Q: The target is a DUF1883 domain-containing protein from Propionispira, and the starting binder is a nanobody, numbered straight along its chain.
Target sequence: MNFIKYDLGPVAGGNKVRVTLDIQANVMLMDRMNFSLYNDSLAFKYFGGYYKNSPVTIDVPDTDHWYVIIDLGGAAGPVKTTCSVIS
Starting binder sequence: QVQLQESGGGLVQAGGSLRLSCAASGSDIDEYDMGWYRQAPGKEREFVAGITPFGRSYYADSVKGRFTISRDNDTVYLQMNSLKPEDTAVYYCAAVREFRGVDESGWDYWGQGTQVTVSS
Nothing here comes from a binding experiment: the structures and the effects alike are computed. First candidate: R56H. In CDR2, the binder's R56 packs on the target's M1 and Y38 and hydrogen-bonds to the backbone of Y38. Tell me whether the R56H variant gains or loses affinity for the target.

A: It gains affinity, by a large predicted margin, and is carried forward. H56 keeps the hydrogen bond to the Y38 backbone and packs on Y38 and F44, while P53 beside it now reaches N26. Probably the aromatic ring suits F44 better than a long charged chain does.

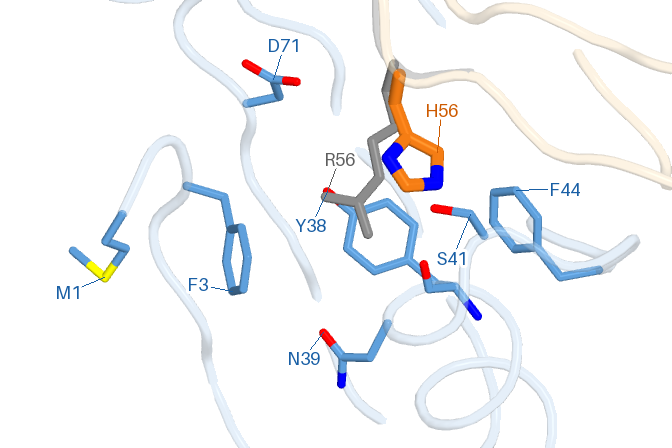
R56H, with the old side chain gray, the new one orange and the target's residues, including Y38 and F44, blue. Each close-up shows one of several predicted models, with close polar atoms joined by dashes; the text goes by what most predictions agree on, which may be fewer bonds.

Q: Next is Y58I, also in CDR2. Y58 packs on the target's F44. Does Y58I strengthen how the binder holds onto the target?

A: No, predicted binding gets much weaker, and the incumbent stays. The model settles on no reliable placement for this variant, so there are no new contacts to compare. Isoleucine is greasy but has no aromatic ring to set against F44, which may be the trouble.

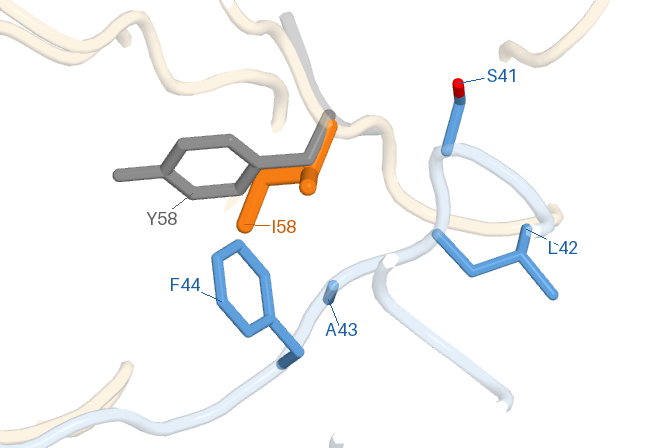
Y58I laid onto the earlier design's pose, near the target's L42, A43 and F44.

Q: Now three changes together: D33Y+P53I+G101M. D33 in CDR1 hydrogen-bonds to the target's Y46 and packs on it, P53 in CDR2 packs on N26 and Y50, and G101 in CDR3 only grazes F44, K45 and Y46. Relative to the incumbent, would the trio be expected to raise or lower binding?

A: Lower it, most likely, and by a lot; the incumbent stays. Again the modelled pose can't be trusted, so the contacts explain little. Tyrosine does remove the negative charge at 33, but nothing here separates the three changes.

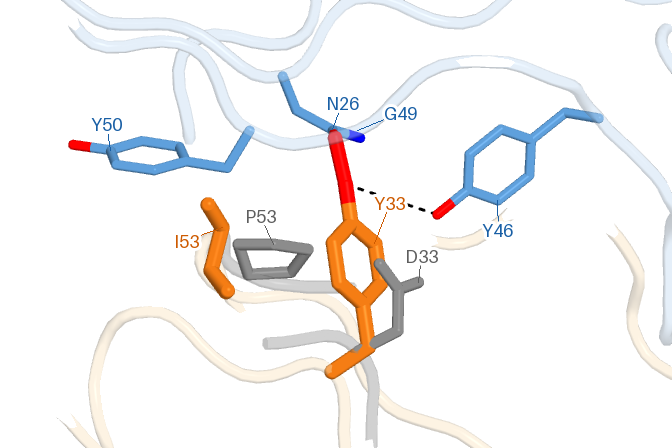
D33Y and P53I, near the target's N26, Y46 and Y50.

Q: R100F is in CDR3, where R100 makes only slight contact with the target's K45 and Y46. Is its effect on affinity positive, negative or null?

A: Null, by prediction, so the incumbent stays. F100 gains a backbone-to-backbone hydrogen bond with Y46, and the binder's F54 also packs on Q24. Arginine was doing little here, so little was lost, but the contacts don't show why the additions bring no gain.

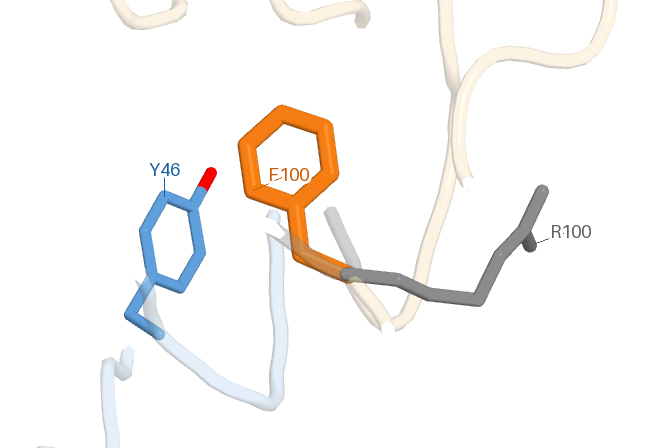
R100F, beside the target's Y46.

Q: Back to position 56 with H56E. H56 hydrogen-bonds to the Y38 backbone and packs on Y38 and F44. What does H56E do to the strength of the complex?

A: It weakens it, the predictions say, and the incumbent stays. E56 loses those contacts and sits near the target's D71. Two negative charges close together should repel, a likely part of the cost.

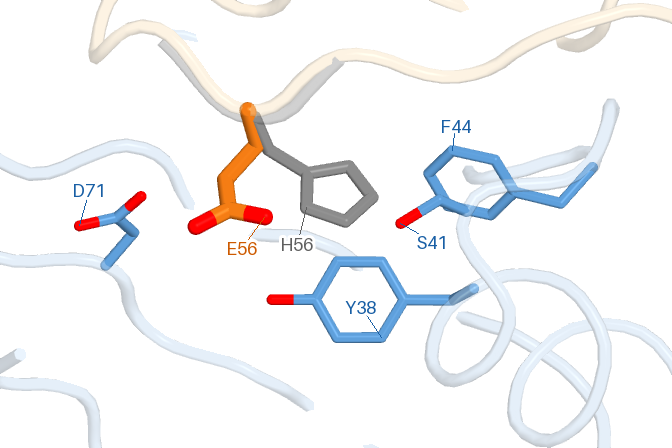
H56E, near the target's Y38, F44 and D71.

Q: Take D28N+R100F. D28 in CDR1 just brushes the target's K52, and R100 has the same slight contact with K45 and Y46 as before. Tell me whether this variant gains or loses affinity for the target.

A: Neither; predicted affinity is about the same, and the incumbent stays. N28 still only brushes K52. F100 bonds backbone to backbone with Y46 and packs on the target's F47, and the binder's F54 reaches Q24. D28 seems too lightly engaged for its charge to matter much.

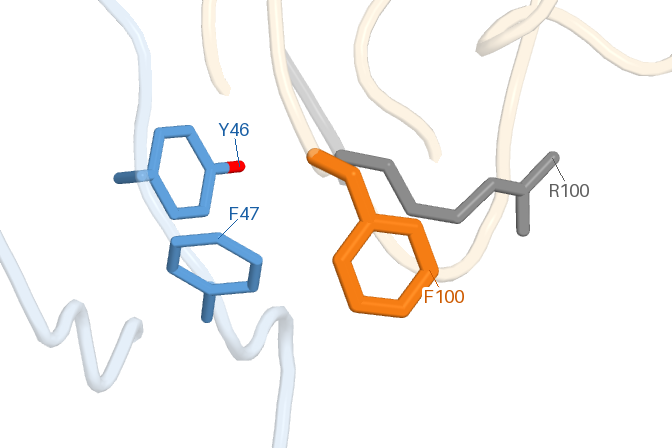
R100F from the D28N+R100F pair, near the target's Y46 and F47.

Q: E31Y is in CDR1. E31 packs on the target's Y50 and forms a salt bridge with K52. Does E31Y strengthen the binder's hold?

A: No, binding is predicted to get weaker, so the incumbent stays. Y31 packs on both Y50 and K52, but the salt bridge is gone, and the binder's F54 no longer packs on N26. In this background, losing the charge pair with K52 plausibly outweighs the added ring.

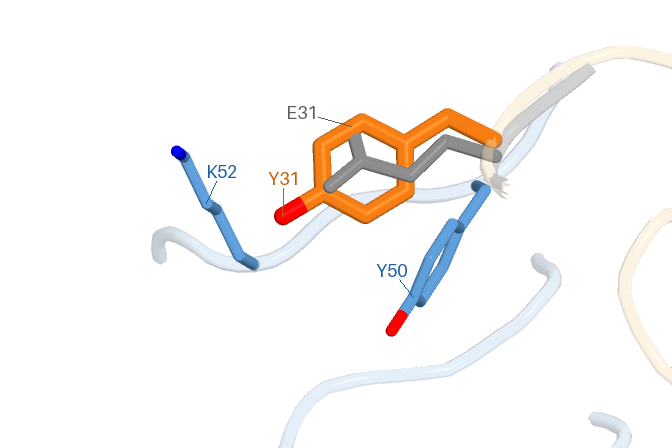
E31Y, near the target's Y50 and K52.

Q: Now F54S+F99H. F54 in CDR2 packs on the target's A25, N26, Y50, D71, L72 and G73. F99 in CDR3 packs on K45 and Y46 and shares a backbone-to-backbone hydrogen bond with G48. Relative to the incumbent, would the pair be expected to raise or lower binding?

A: Raise it, most likely, by a plain margin, and the pair is carried forward. S54 hydrogen-bonds to N26 and D71, with a further bond from its backbone to N26. H99 still packs on K45 and Y46 and bonds to the backbone of F44. Elsewhere, D30 gains a salt bridge with K52, while R97 loses its bond to the Y50 backbone. Both new side chains are polar and find polar partners, which may help, though the gain can't be divided between them.

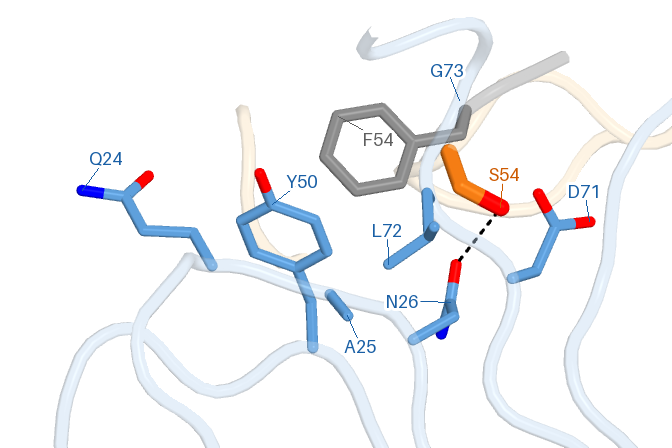
F54S, near the target's N26, D71 and L72.

Q: Next, E31D+D33F+H99F. E31 packs on the target's Y50 and K52 and pairs with K52's charge, D33 hydrogen-bonds to Y46, and H99 makes the contacts just described. Is the effect on affinity positive, negative or null?

A: Negative, and strongly so in the predictions; the incumbent stays. No dependable pose emerges, so new contacts can't be read. Phenylalanine at 33 can't replace aspartate's hydrogen bond to Y46, a possible factor, but the three changes remain entangled.

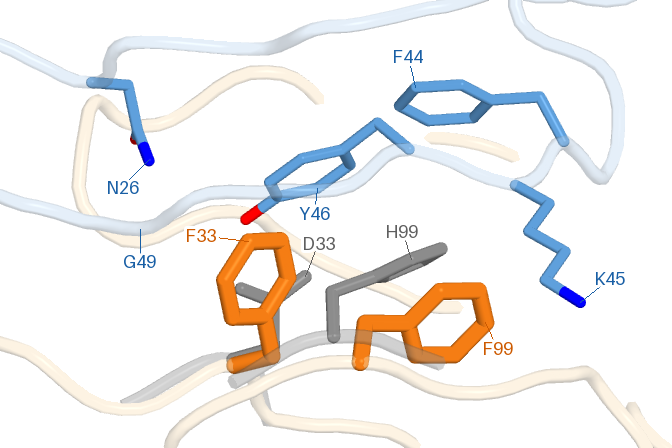
D33F and H99F laid onto the earlier design's pose, near the target's F44, K45 and Y46.

Q: Another trio: E31Y+S54L+R100F. E31 holds Y50 and K52 as before, S54 bonds to N26 and D71, and R100 barely meets K45. What does the trio do to the strength of the complex?

A: It strengthens it, by a plain predicted margin, and becomes the incumbent. L54 packs on the target's A25, N26, Y50, L72 and G73 and keeps its backbone bond to N26. Y31 packs on Y50 and K52, F100 packs on the target's F47, and K64 packs on L42. Leucine probably suits the nonpolar A25 and L72. E31Y looked harmful alone, but here D30 also pairs with K52, which may soften the loss. The trio shares the credit.

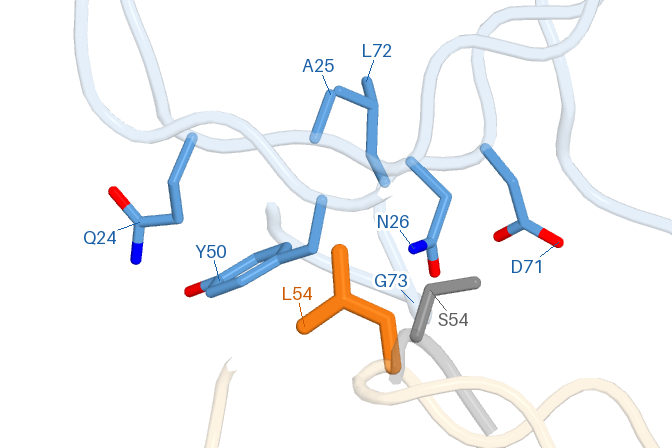
S54L, near the target's A25, N26, Y50 and L72.

Q: Try L54F+H56N. L54 has the contacts just listed; H56 bonds to the Y38 backbone and packs on Y38 and F44. Tell me whether this variant gains or loses affinity.

A: It loses affinity, heavily, according to the predictions, and the incumbent stays. F54 packs on Q24, A25, Y50, L72 and G73 but gives up N26. N56 bonds to D71 instead of Y38, and T52 loses its hydrogen bond to N26. Asparagine has no ring for F44, which may contribute, but the pair can't be split.

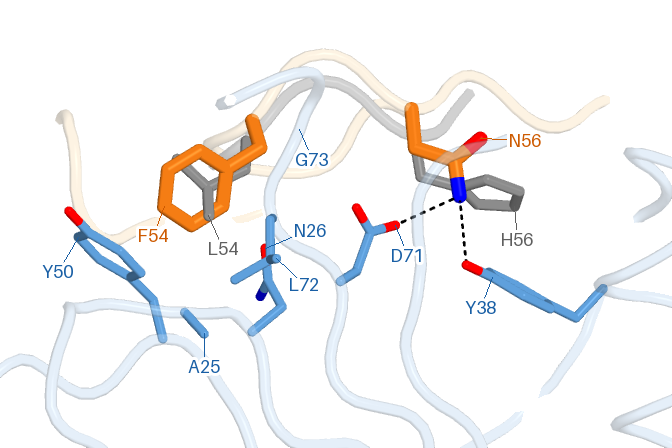
L54F and H56N, near the target's N26, Y38, D71 and L72.

Q: Y59R is at the edge of CDR2, where Y59 bonds backbone to backbone with the target's S41 and A43. Does Y59R strengthen the binder's hold?

A: No, predicted binding stays roughly where it was, and so does the incumbent. R59 keeps the backbone bonds, and its side chain packs on S41 and bonds to its backbone. Meanwhile H56 loses its bond to the Y38 backbone and K64 its bond to the D40 backbone. Gains and losses may simply cancel.

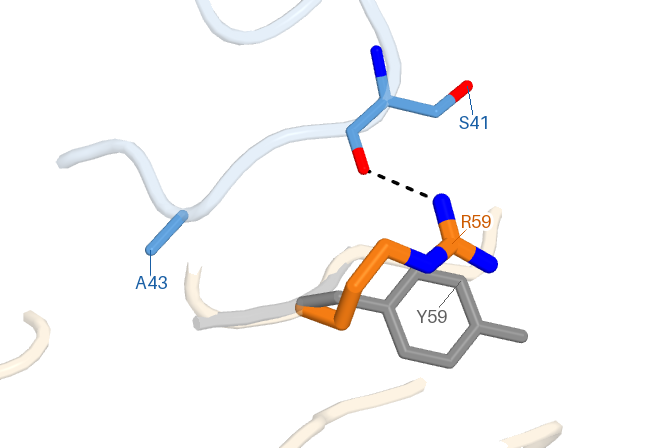
Y59R, near the target's S41 and A43.

Q: H56R+F100R puts arginine at two positions. H56 touches Y38 and F44 as before, and F100 packs on the target's F47. Relative to the incumbent, would this be expected to raise or lower binding?

A: Lower it, most likely, by a wide margin; the incumbent stays. R56 bonds to N2 and Y38 and forms a salt bridge with D71, yet loses F44. R100 only skims Y46 and F47, and L54 lets go of N26. The new charge pair apparently doesn't repay the lost aromatic contacts.

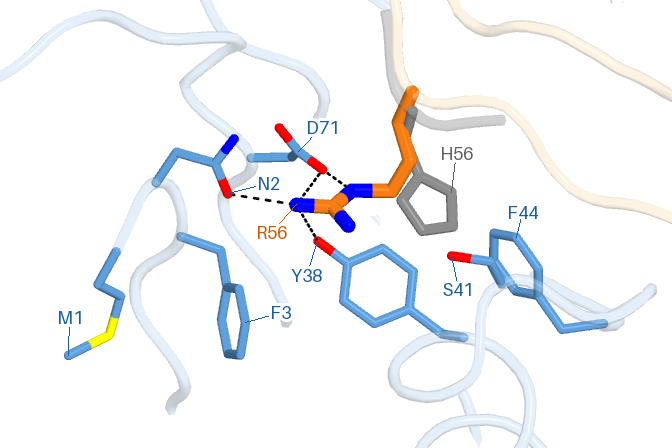
H56R, near the target's N2, Y38, F44 and D71.

Q: Consider T52I+H56V+Y58M, all in CDR2. T52 hydrogen-bonds to the target's N26, H56 is unchanged from before, and Y58 packs on A43 and F44. Is the effect positive, negative or null?

A: Negative, and large, by prediction; the incumbent stays. I52 packs on N26 and M28, V56 makes only faint contacts, and M58 still packs on A43 and F44. P53 gains a backbone bond to N26, while L54 loses A25 and N26. Isoleucine and valine side chains can't hydrogen-bond, a likely share of the damage.

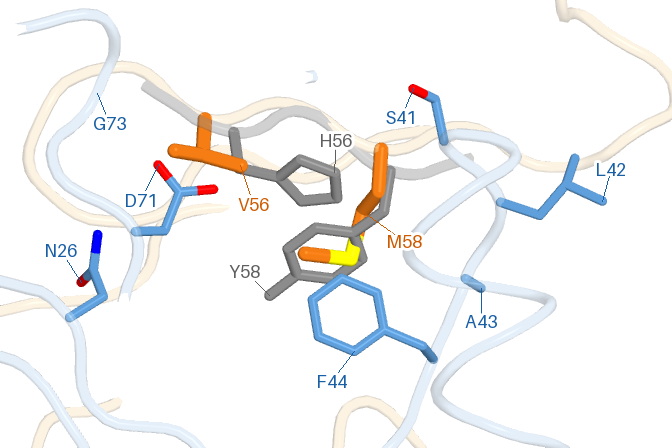
H56V and Y58M, near the target's N26, A43, F44 and D71.

Q: With Y31E+H56R, Y31 starts out packed on Y50 and K52, and H56 on Y38 and F44 with its bond to the Y38 backbone. What does the pair do to the complex?

A: It weakens it greatly, the model expects, and the incumbent stays. E31 pairs with K52, but D30 loses its own salt bridge there. R56 pairs with D71 and touches M1 and Y38, but not F44. T52 and the backbone of L54 both lose their bonds to N26. Extra charge pairs seem a poor trade for these contacts.

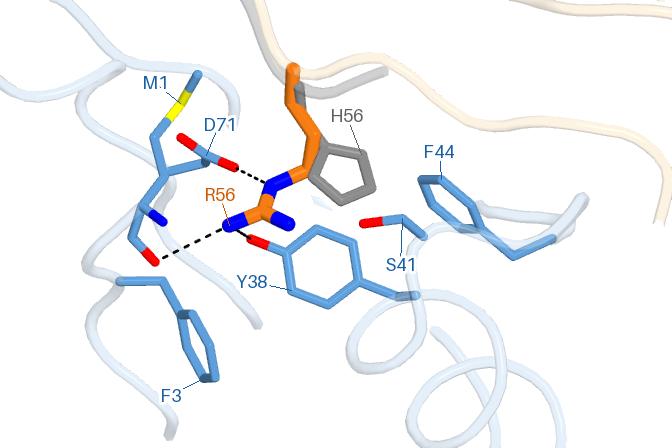
H56R from the Y31E+H56R pair, near the target's M1, Y38, F44 and D71.

Q: Y58L returns to the tyrosine that packs on the target's A43 and F44. Tell me whether it gains or loses affinity.

A: It loses affinity, by a large predicted margin, and the incumbent stays. The model offers no trustworthy pose to compare. Leucine, like isoleucine earlier, is nonpolar but lacks an aromatic ring, the likeliest shortcoming.

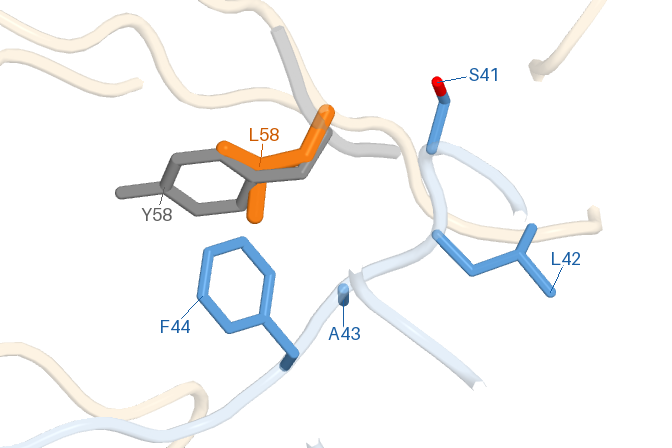
Y58L, near the target's L42, A43 and F44.

Q: T52Y replaces the threonine that hydrogen-bonds to the target's N26. Does it strengthen the binder's hold?

A: No, binding is predicted to get much weaker, and the incumbent stays. Y52 packs on N26, M28 and F44, but L54 loses its contacts with N26, and H56 its bond to the Y38 backbone. Tyrosine is much larger than threonine and may crowd its neighbours.

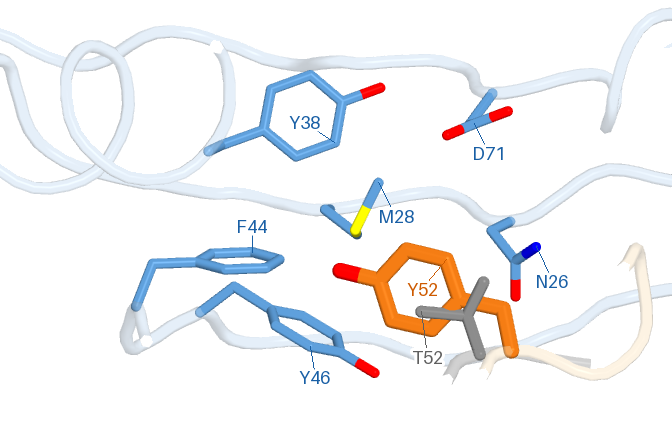
T52Y, near the target's N26, M28 and F44.

Q: D30G removes the CDR1 aspartate that forms a salt bridge with the target's K52. Relative to the incumbent, would it be expected to raise or lower binding?

A: Lower it, most likely, and the incumbent stays. G30 just grazes Y50; T52 loses its bond to N26, and L54 its packing there. Glycine has no charge to offer K52, which fits the predicted drop.

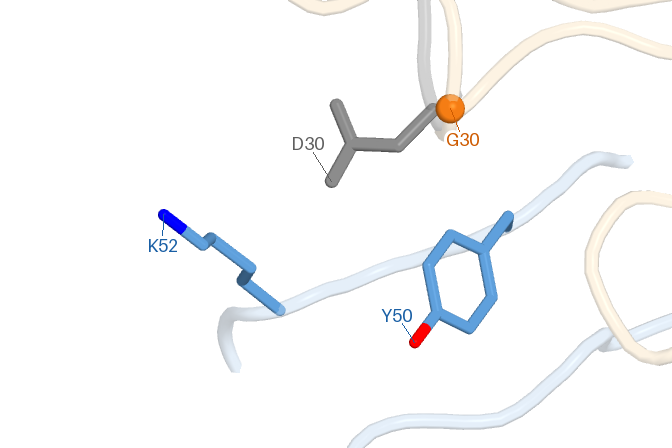
D30G, near the target's Y50 and K52.

Q: Which design finishes as the best?

A: The E31Y+S54L+R100F candidate, which also carries R56H and F99H from earlier. It is predicted to bind far more strongly than the start, with a confidently modelled interface.
Final binder sequence: QVQLQESGGGLVQAGGSLRLSCAASGSDIDYYDMGWYRQAPGKEREFVAGITPLGHSYYADSVKGRFTISRDNDTVYLQMNSLKPEDTAVYYCAAVREHFGVDESGWDYWGQGTQVTVSS

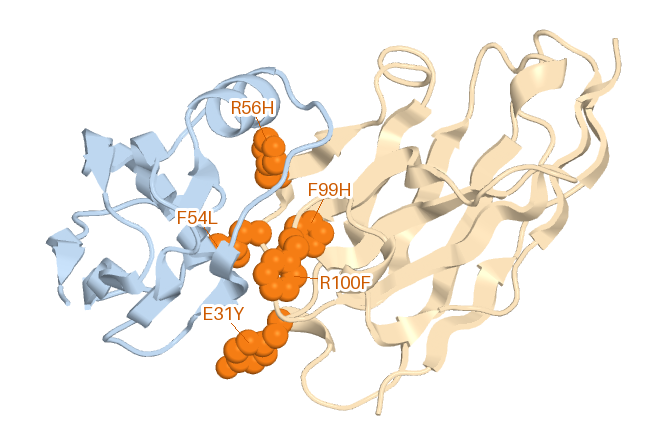
The whole final complex, target pale blue and binder pale orange, with side chains that differ from the start as orange spheres.

Q: So what does this target want from a binder?

A: The predictions favor a CDR2 that combines rings, small polar groups and one greasy side chain. Position 56 wants histidine, which serves both the Y38 backbone and F44; arginine and glutamate each compare poorly with it in single changes, while asparagine and valine appear only in losing combinations. Position 58 wants tyrosine against A43 and F44, since isoleucine and leucine each fail alone. Position 52 wants something small that can hydrogen-bond to N26, as threonine does, and not bulky tyrosine. At 54, leucine covers A25 and L72 in the best design, though serine also appeared in a winning pair, so that preference is less certain.

In CDR1, keep a negative charge at 30 for K52. Tyrosine at 31 seems acceptable once D30 makes that pairing, though only a combination supports this. Keep aspartate at 33 for Y46, with similar caution: its replacements failed only in company. In CDR3, histidine at 99 and phenylalanine at 100 belong to the best design, but neither has a proven benefit of its own. Above all, avoid trading the contacts with N26, Y38 and F44 for a new salt bridge to D71.